# Mutating a minibinder against a Spirochaetia response regulator

The site on this target, a two-component system response regulator from Spirochaetia, mixes hydrophobic side chains with arginines and aspartates. A binder must cover the nonpolar surface while leaving the nearby charges paired or exposed to water.

Target sequence: MHQILIVEDDRINSLVLQRFLDSDYSFDVAYSGHQALEYLERKKYDLVLMDINLGDPSLDGVEVLRRYQKTAKNQNTPSIAVTAYAMMGDREKLLAHGFLEYLTKPVDREVLRQNMERILSNPPH

Starting minibinder, 74 residues: MSSERTEDEREFMKELRKIYEELKNGKKIDEEKKKKLIRQLEMLRDVYENGPGYDEEDKEYAEIIQEIIKLLRQ

Backbone model:
């Protein structure tokens, strides 16, 4: 069973994502960038679902990705960005930072699961 | 983590019951935050109502959420 890390500081958004994953995945939930980095230091994940805005301007989802990619356990672990940002160029910027894909809020269950299945079936490394 | 309740989920429902009581007692919420909260709660309610294995606890959660939405809209 694939191991997923959900990084999301909003409790409602987190519960929605947890229910979208249901029993098909094993997952942990980090409610801050700092908690996410603690999990990523201690455990190997197959995929990270990363909210970009984590309520801390000094440690957003882009910075969390940058830091965990320097760890031995998770340097190659893919991330899907989850964002409220839908402005022109946001997708290209997030992919340039190393996210494999991005999803806009509100998250669609089928779109999320299709992207997860695609990435987990064809891991980039 | 199947369809069983997580500790996070149970803790959040305790928080929702507290929010419900605060709204009944006249707590005000900023209009933009209120709109966002309503959209999030509608999504969560739908997730509970339409999820696989819908049980009595899911129904209770959806009902509490619906009551909060009603209070926010008045």

Nothing was assayed; all structures and effects on binding were predicted by a model. Mutations always refer to the binder, and each round was built on and compared with the current lead.

## Round 1: S3A and Y48S

Against the target, the S3A/Y48S form was predicted to perform worse than the starting design. Binder position 3 only grazed target D22 in either form. In helix 2, Y48 had rested against target R19, which serine scarcely reached. Losing that aromatic cover was the likelier cause.

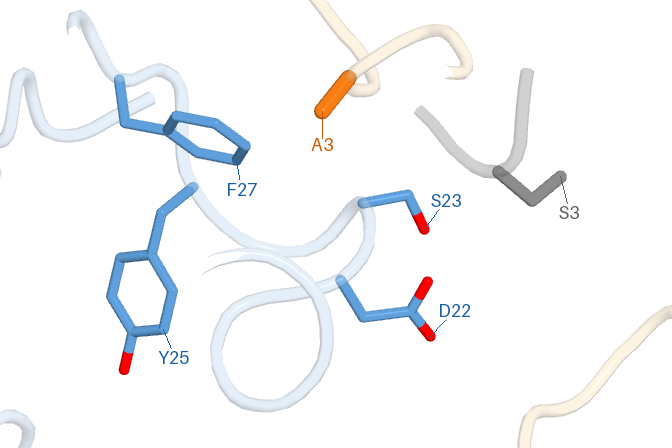
S3A near target D22 and S23, with the old binder superposed on the new pose (old side chain gray, new orange, target residues blue). Each close-up shows one of several predicted models, with close polar atoms joined by dashes; a bond that most other predictions lack is treated as absent in the text.

## Round 2: E4I and D8N

When E4I and D8N were put into helix 1, predicted affinity rose. E4 had lacked a steady partner, whereas isoleucine lay against target F27. N8 traded the aspartate's hydrogen bond and packing with target Y31 for similar contacts with target Q18. Binder R5 also gained packing against target Q18 and R19 and a salt bridge to D22, while binder E9 lost contact with target L15. The helix appeared to have settled differently, and both mutations were carried forward.

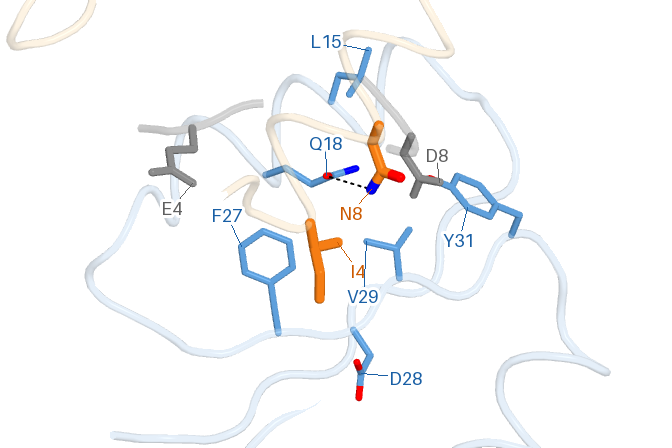
E4I and D8N with target Q18, F27 and Y31.

## Round 3: M1S and G53D

Once introduced, M1S and G53D had no appreciable effect on modelled binding. Neither original loop residue had held a steady contact. S1 merely brushed target D22 and Y25 through F27, and D53 found no partner. The current lead was retained.

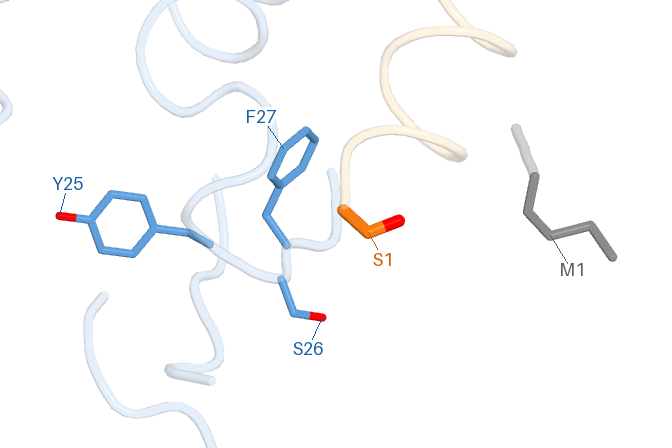
M1S near target Y25, S26 and F27, with the old binder superposed on the new pose.

## Round 4: R45K and Y48F

The R45K/Y48F form was predicted to outperform the current lead, and replaced it. Position 45 made no steady target contact before or after, and F48 lay against target R19 as tyrosine had. Binder N8 lost its packing against target Q18 but kept the hydrogen bond. The tyrosine hydroxyl seemed dispensable, although the contacts did not explain the gain.

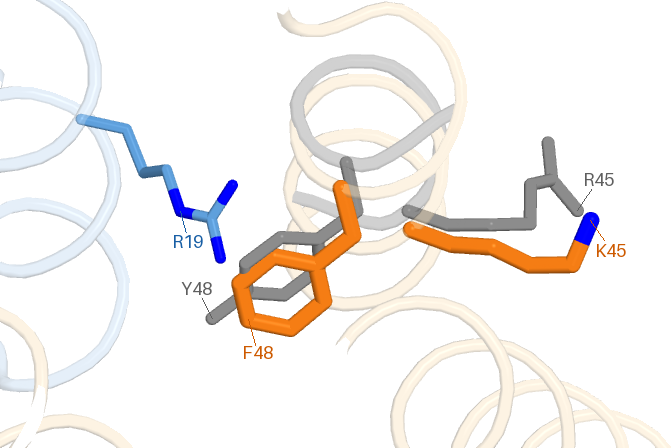
Y48F and R45K with target R19.

## Round 5: Q40K and D58L

With Q40K and D58L in the binder, computed affinity held. K40 replaced hydrogen bonds to target D10 and N13 with a salt bridge to D10. In helix 3, L58 gave up the aspartate's salt bridge to target R19 for simple packing. One ion pair may have offset the other, and the current lead stood.

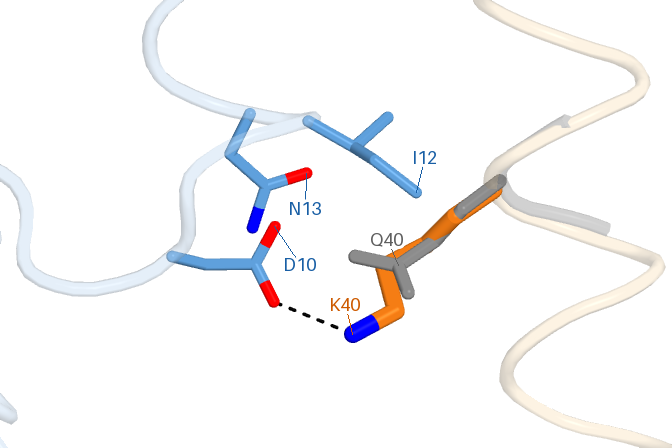
Q40K with target D10, I12 and N13.

## Round 6: I4S and R5K

Introducing I4S and R5K impaired predicted binding. Serine lost the contact with target F27. K5 preserved the salt bridge to target D22 but no longer lay against Q18 and R19, suggesting that charge alone did not replace the packing at this end of helix 1.

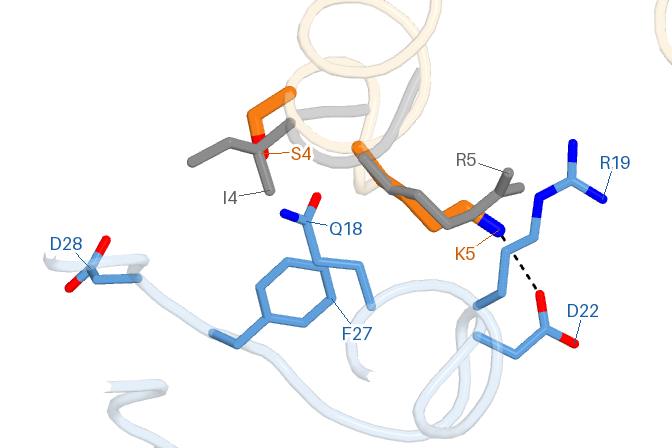
I4S and R5K with target Q18, R19, D22 and F27.

## Round 7: R5E, E15D, L44S and P52G

The form carrying R5E, E15D, L44S and P52G was predicted to perform far worse than the current lead. It could not be placed reliably, so only the old contacts offered clues. R5E reversed the charge facing target D22, E15D shortened the partner of target R11, and L44S removed hydrophobic cover from target I12 and L15. Binder P52 had made no steady contact.

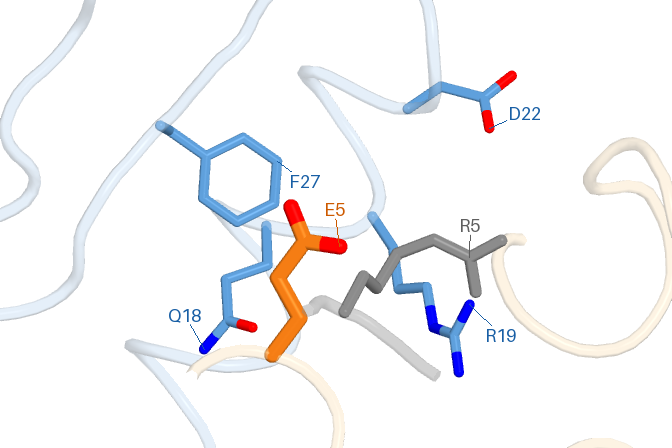
R5E with target Q18, R19 and D22.

## Round 8: I4L and L41F

When I4L and L41F were put in, modelled affinity stayed about level. L4 still met target F27, and F41 still met target I12. Both positions seemed to tolerate another hydrophobic shape, but neither mutation was kept.

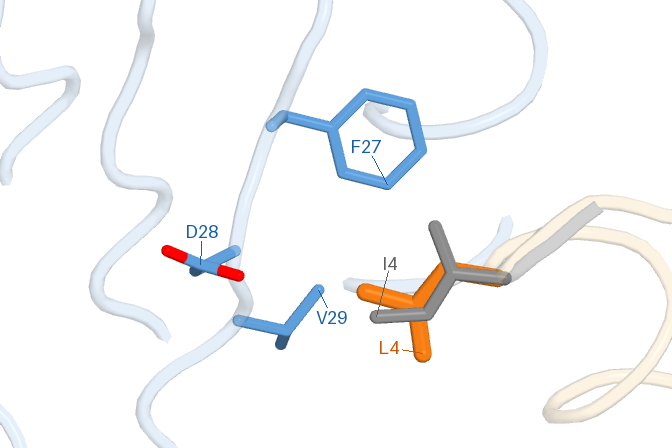
I4L with target F27, D28 and V29.

## Round 9: R5D and E9Y

Together, R5D and E9Y severely impaired predicted binding. No trustworthy complex emerged. Binder R5 and E9 had formed salt bridges with target D22 and R19, respectively. Putting an acid near D22 while removing a countercharge from R19 plausibly undid that complementarity.

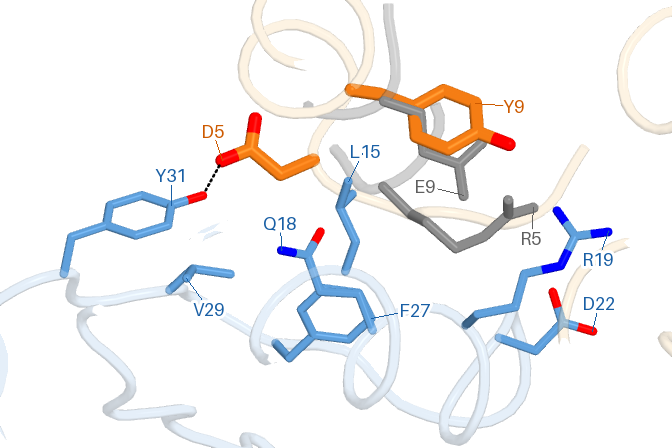
R5D and E9Y with target L15, R19 and D22.

## Round 10: L44Q and F48W

The L44Q/F48W form fared far worse than the current lead in the prediction, and its placement was uncertain. Glutamine put a polar amide where leucine had covered target I12 and L15, and tryptophan enlarged the ring beside target R19. Either could have been responsible.

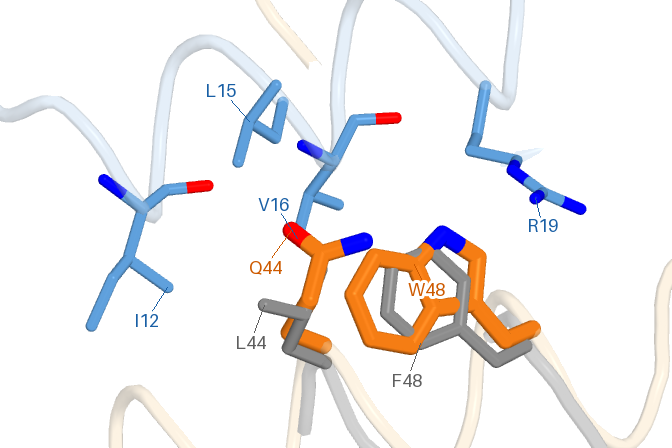
L44Q and F48W with target I12, L15 and R19, the variant superposed on the earlier pose.

## Round 11: N8W, E9W, L41I and D58W

With N8W, E9W, L41I and D58W, computed affinity fell sharply, and no dependable pose was found. The tryptophans replaced the hydrogen-bond partner of target Q18 and both acids paired with target R19, while L41I reshaped a side chain touching target I12. Crowding and lost charge pairing were both plausible causes.

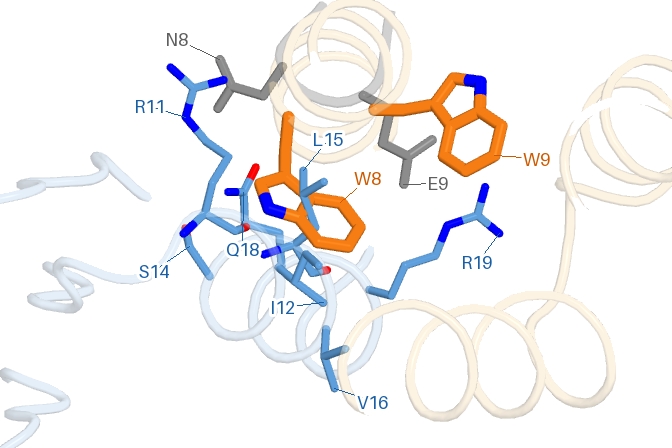
N8W and E9W with target L15, Q18 and R19, the variant superposed on the earlier pose.

## Round 12: E9D and L44Q

Introducing E9D and L44Q greatly weakened modelled binding and left the geometry unresolved. Aspartate kept the charge facing target R19 but had less reach. This second large loss involving L44Q suggested that target I12 and L15 needed a nonpolar partner, although the mutation was not tested alone.

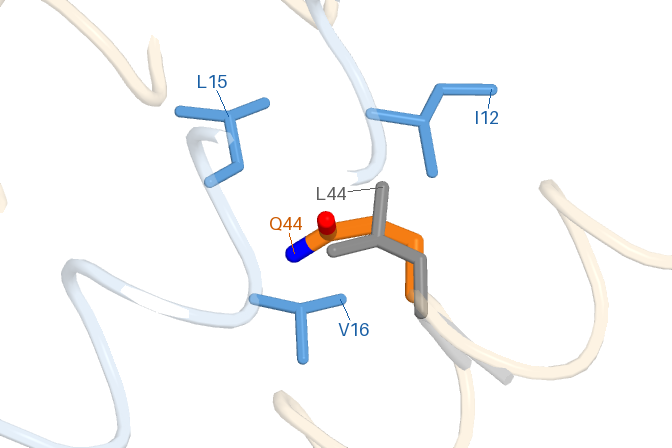
L44Q with target I12, L15 and V16, the variant superposed on the earlier pose.

## Round 13: N8F and F48W

The N8F/F48W form was predicted to perform far worse than the current lead. F8 contacted target Q18, F27 and V29 but forfeited the hydrogen bond to Q18. W48 remained against target R19, while binder R5 lost its packing there. The extra bulk may have disturbed the arrangement around Q18 and R19.

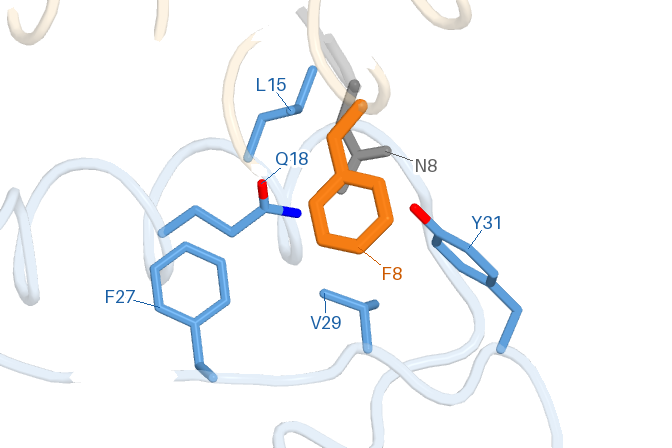
N8F with target Q18, F27 and V29.

## Round 14: M1S, Y20R, Q40K and M43I

When M1S, Y20R, Q40K and M43I were put in, predicted affinity rose, and all four were carried forward. K40 again formed a salt bridge with target D10 and stayed against I12. I43 had less contact with target V16 than methionine had, S1 skimmed target Y25 and F27, and binder position 20 remained without a steady partner. The new ion pair, this time with binder D58 intact, was a plausible contributor, but its effect was not isolated.

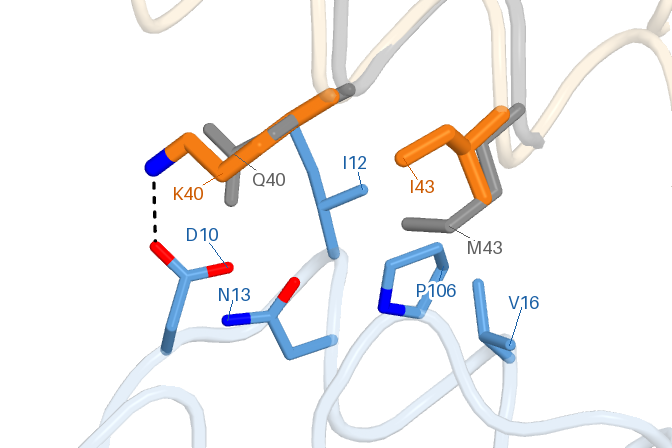
Q40K and M43I with target D10, I12 and V16.

## Round 15: L41I and D58K

In this binder, L41I and D58K strongly impaired predicted binding, leaving no reliable pose. Lysine would be expected to repel target R19, which D58 had paired with. The branched isoleucine may also have fitted target I12 less well.

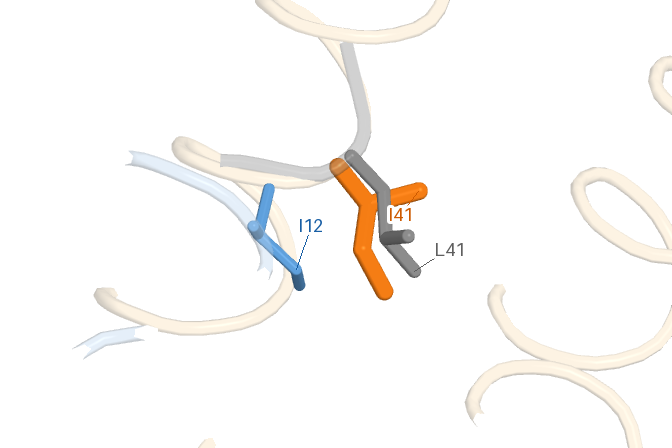
L41I with target I12.

## Round 16: E15L and V47I

The E15L/V47I form performed worse than the current lead in the model. L15 lost the glutamate's salt bridge to target R11, whereas I47 kept valine's contacts with target V16, R19 and F20. The missing ion pair was the more evident explanation.

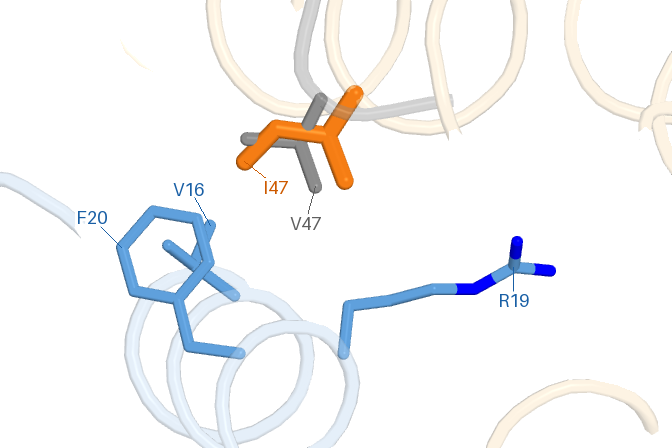
V47I with target V16, R19 and F20.

## Round 17: E15D, L37H, L41K and L44S

With E15D, L37H, L41K and L44S, computed affinity dropped steeply, and the binder could not be positioned with confidence. All three leucines had faced target I12, L37 only marginally, and L44 had also covered target L15 and V16. Polar replacements probably dismantled this hydrophobic face, while E15D shortened the acid reaching target R11.

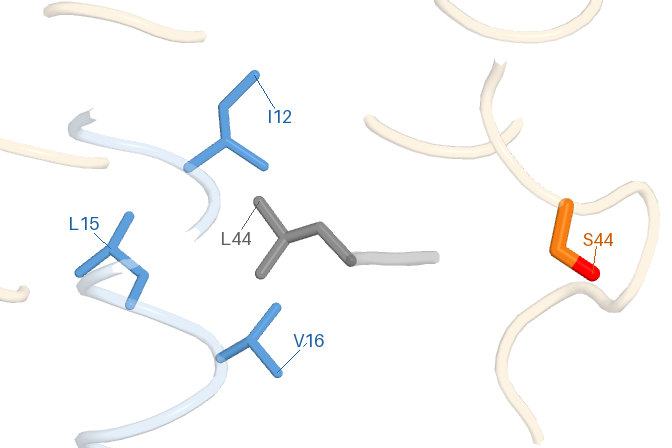
L44S with target I12, L15 and V16, the variant superposed on the earlier pose.

## Round 18: I4F, E9Y, E15W and P52D

Introducing I4F, E9Y, E15W and P52D severely impaired modelled binding. F4 kept contact with target F27, Y9 met target L15 and hydrogen-bonded to D22, W15 lay against target R11 and I12, and D52 paired with target R109. However, the glutamate salt bridges to target R19 and R11 disappeared, and binder R5 shifted its packing from target Q18 and R19 to D22. The new contacts apparently could not compensate.

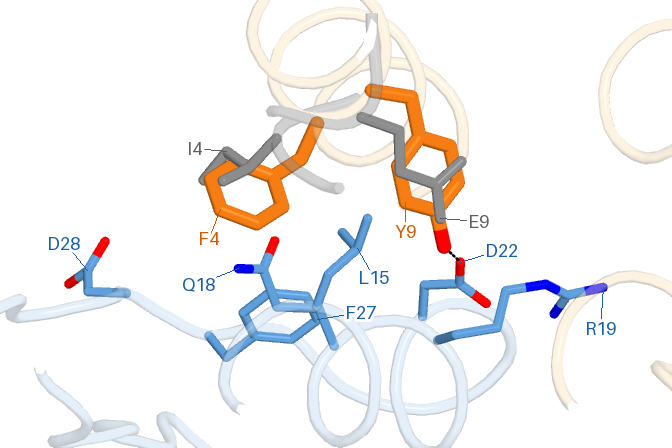
E9Y and I4F with target L15, R19, D22 and F27.

## The final design and what the target favored

The best design came from round 14 and carried M1S, E4I, D8N, Y20R, Q40K, M43I, R45K and Y48F. It was predicted to bind far better than the start, with a confidently modelled interface.

Final sequence: SSSIRTENEREFMKELRKIREELKNGKKIDEEKKKKLIRKLEILKDVFENGPGYDEEDKEYAEIIQEIIKLLRQ

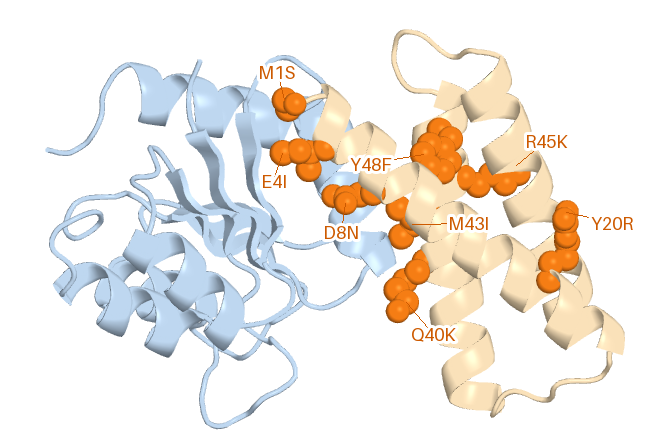
The final complex, with the target pale blue, the binder pale orange and side chains that differ from the start as orange spheres.

The predictions favored a hydrophobic center, with binder F12, L41, L44 and V47 covering target I12, L15, V16 and F20. An aliphatic residue at position 4 suited target F27, and phenylalanine at 48 suited target R19. Around these lay matched polar partners: binder R5 for target D22, N8 for Q18, E15 for R11, K40 for D10, and both E9 and D58 for R19.

Because mutations came in groups, individual preferences remained inferences. The predictions argued against polar residues at binder position 44, charge reversal at 5 or 58, serine or tryptophan at 48, and large hydrophobic replacements for the polar residues at 8, 9 and 15.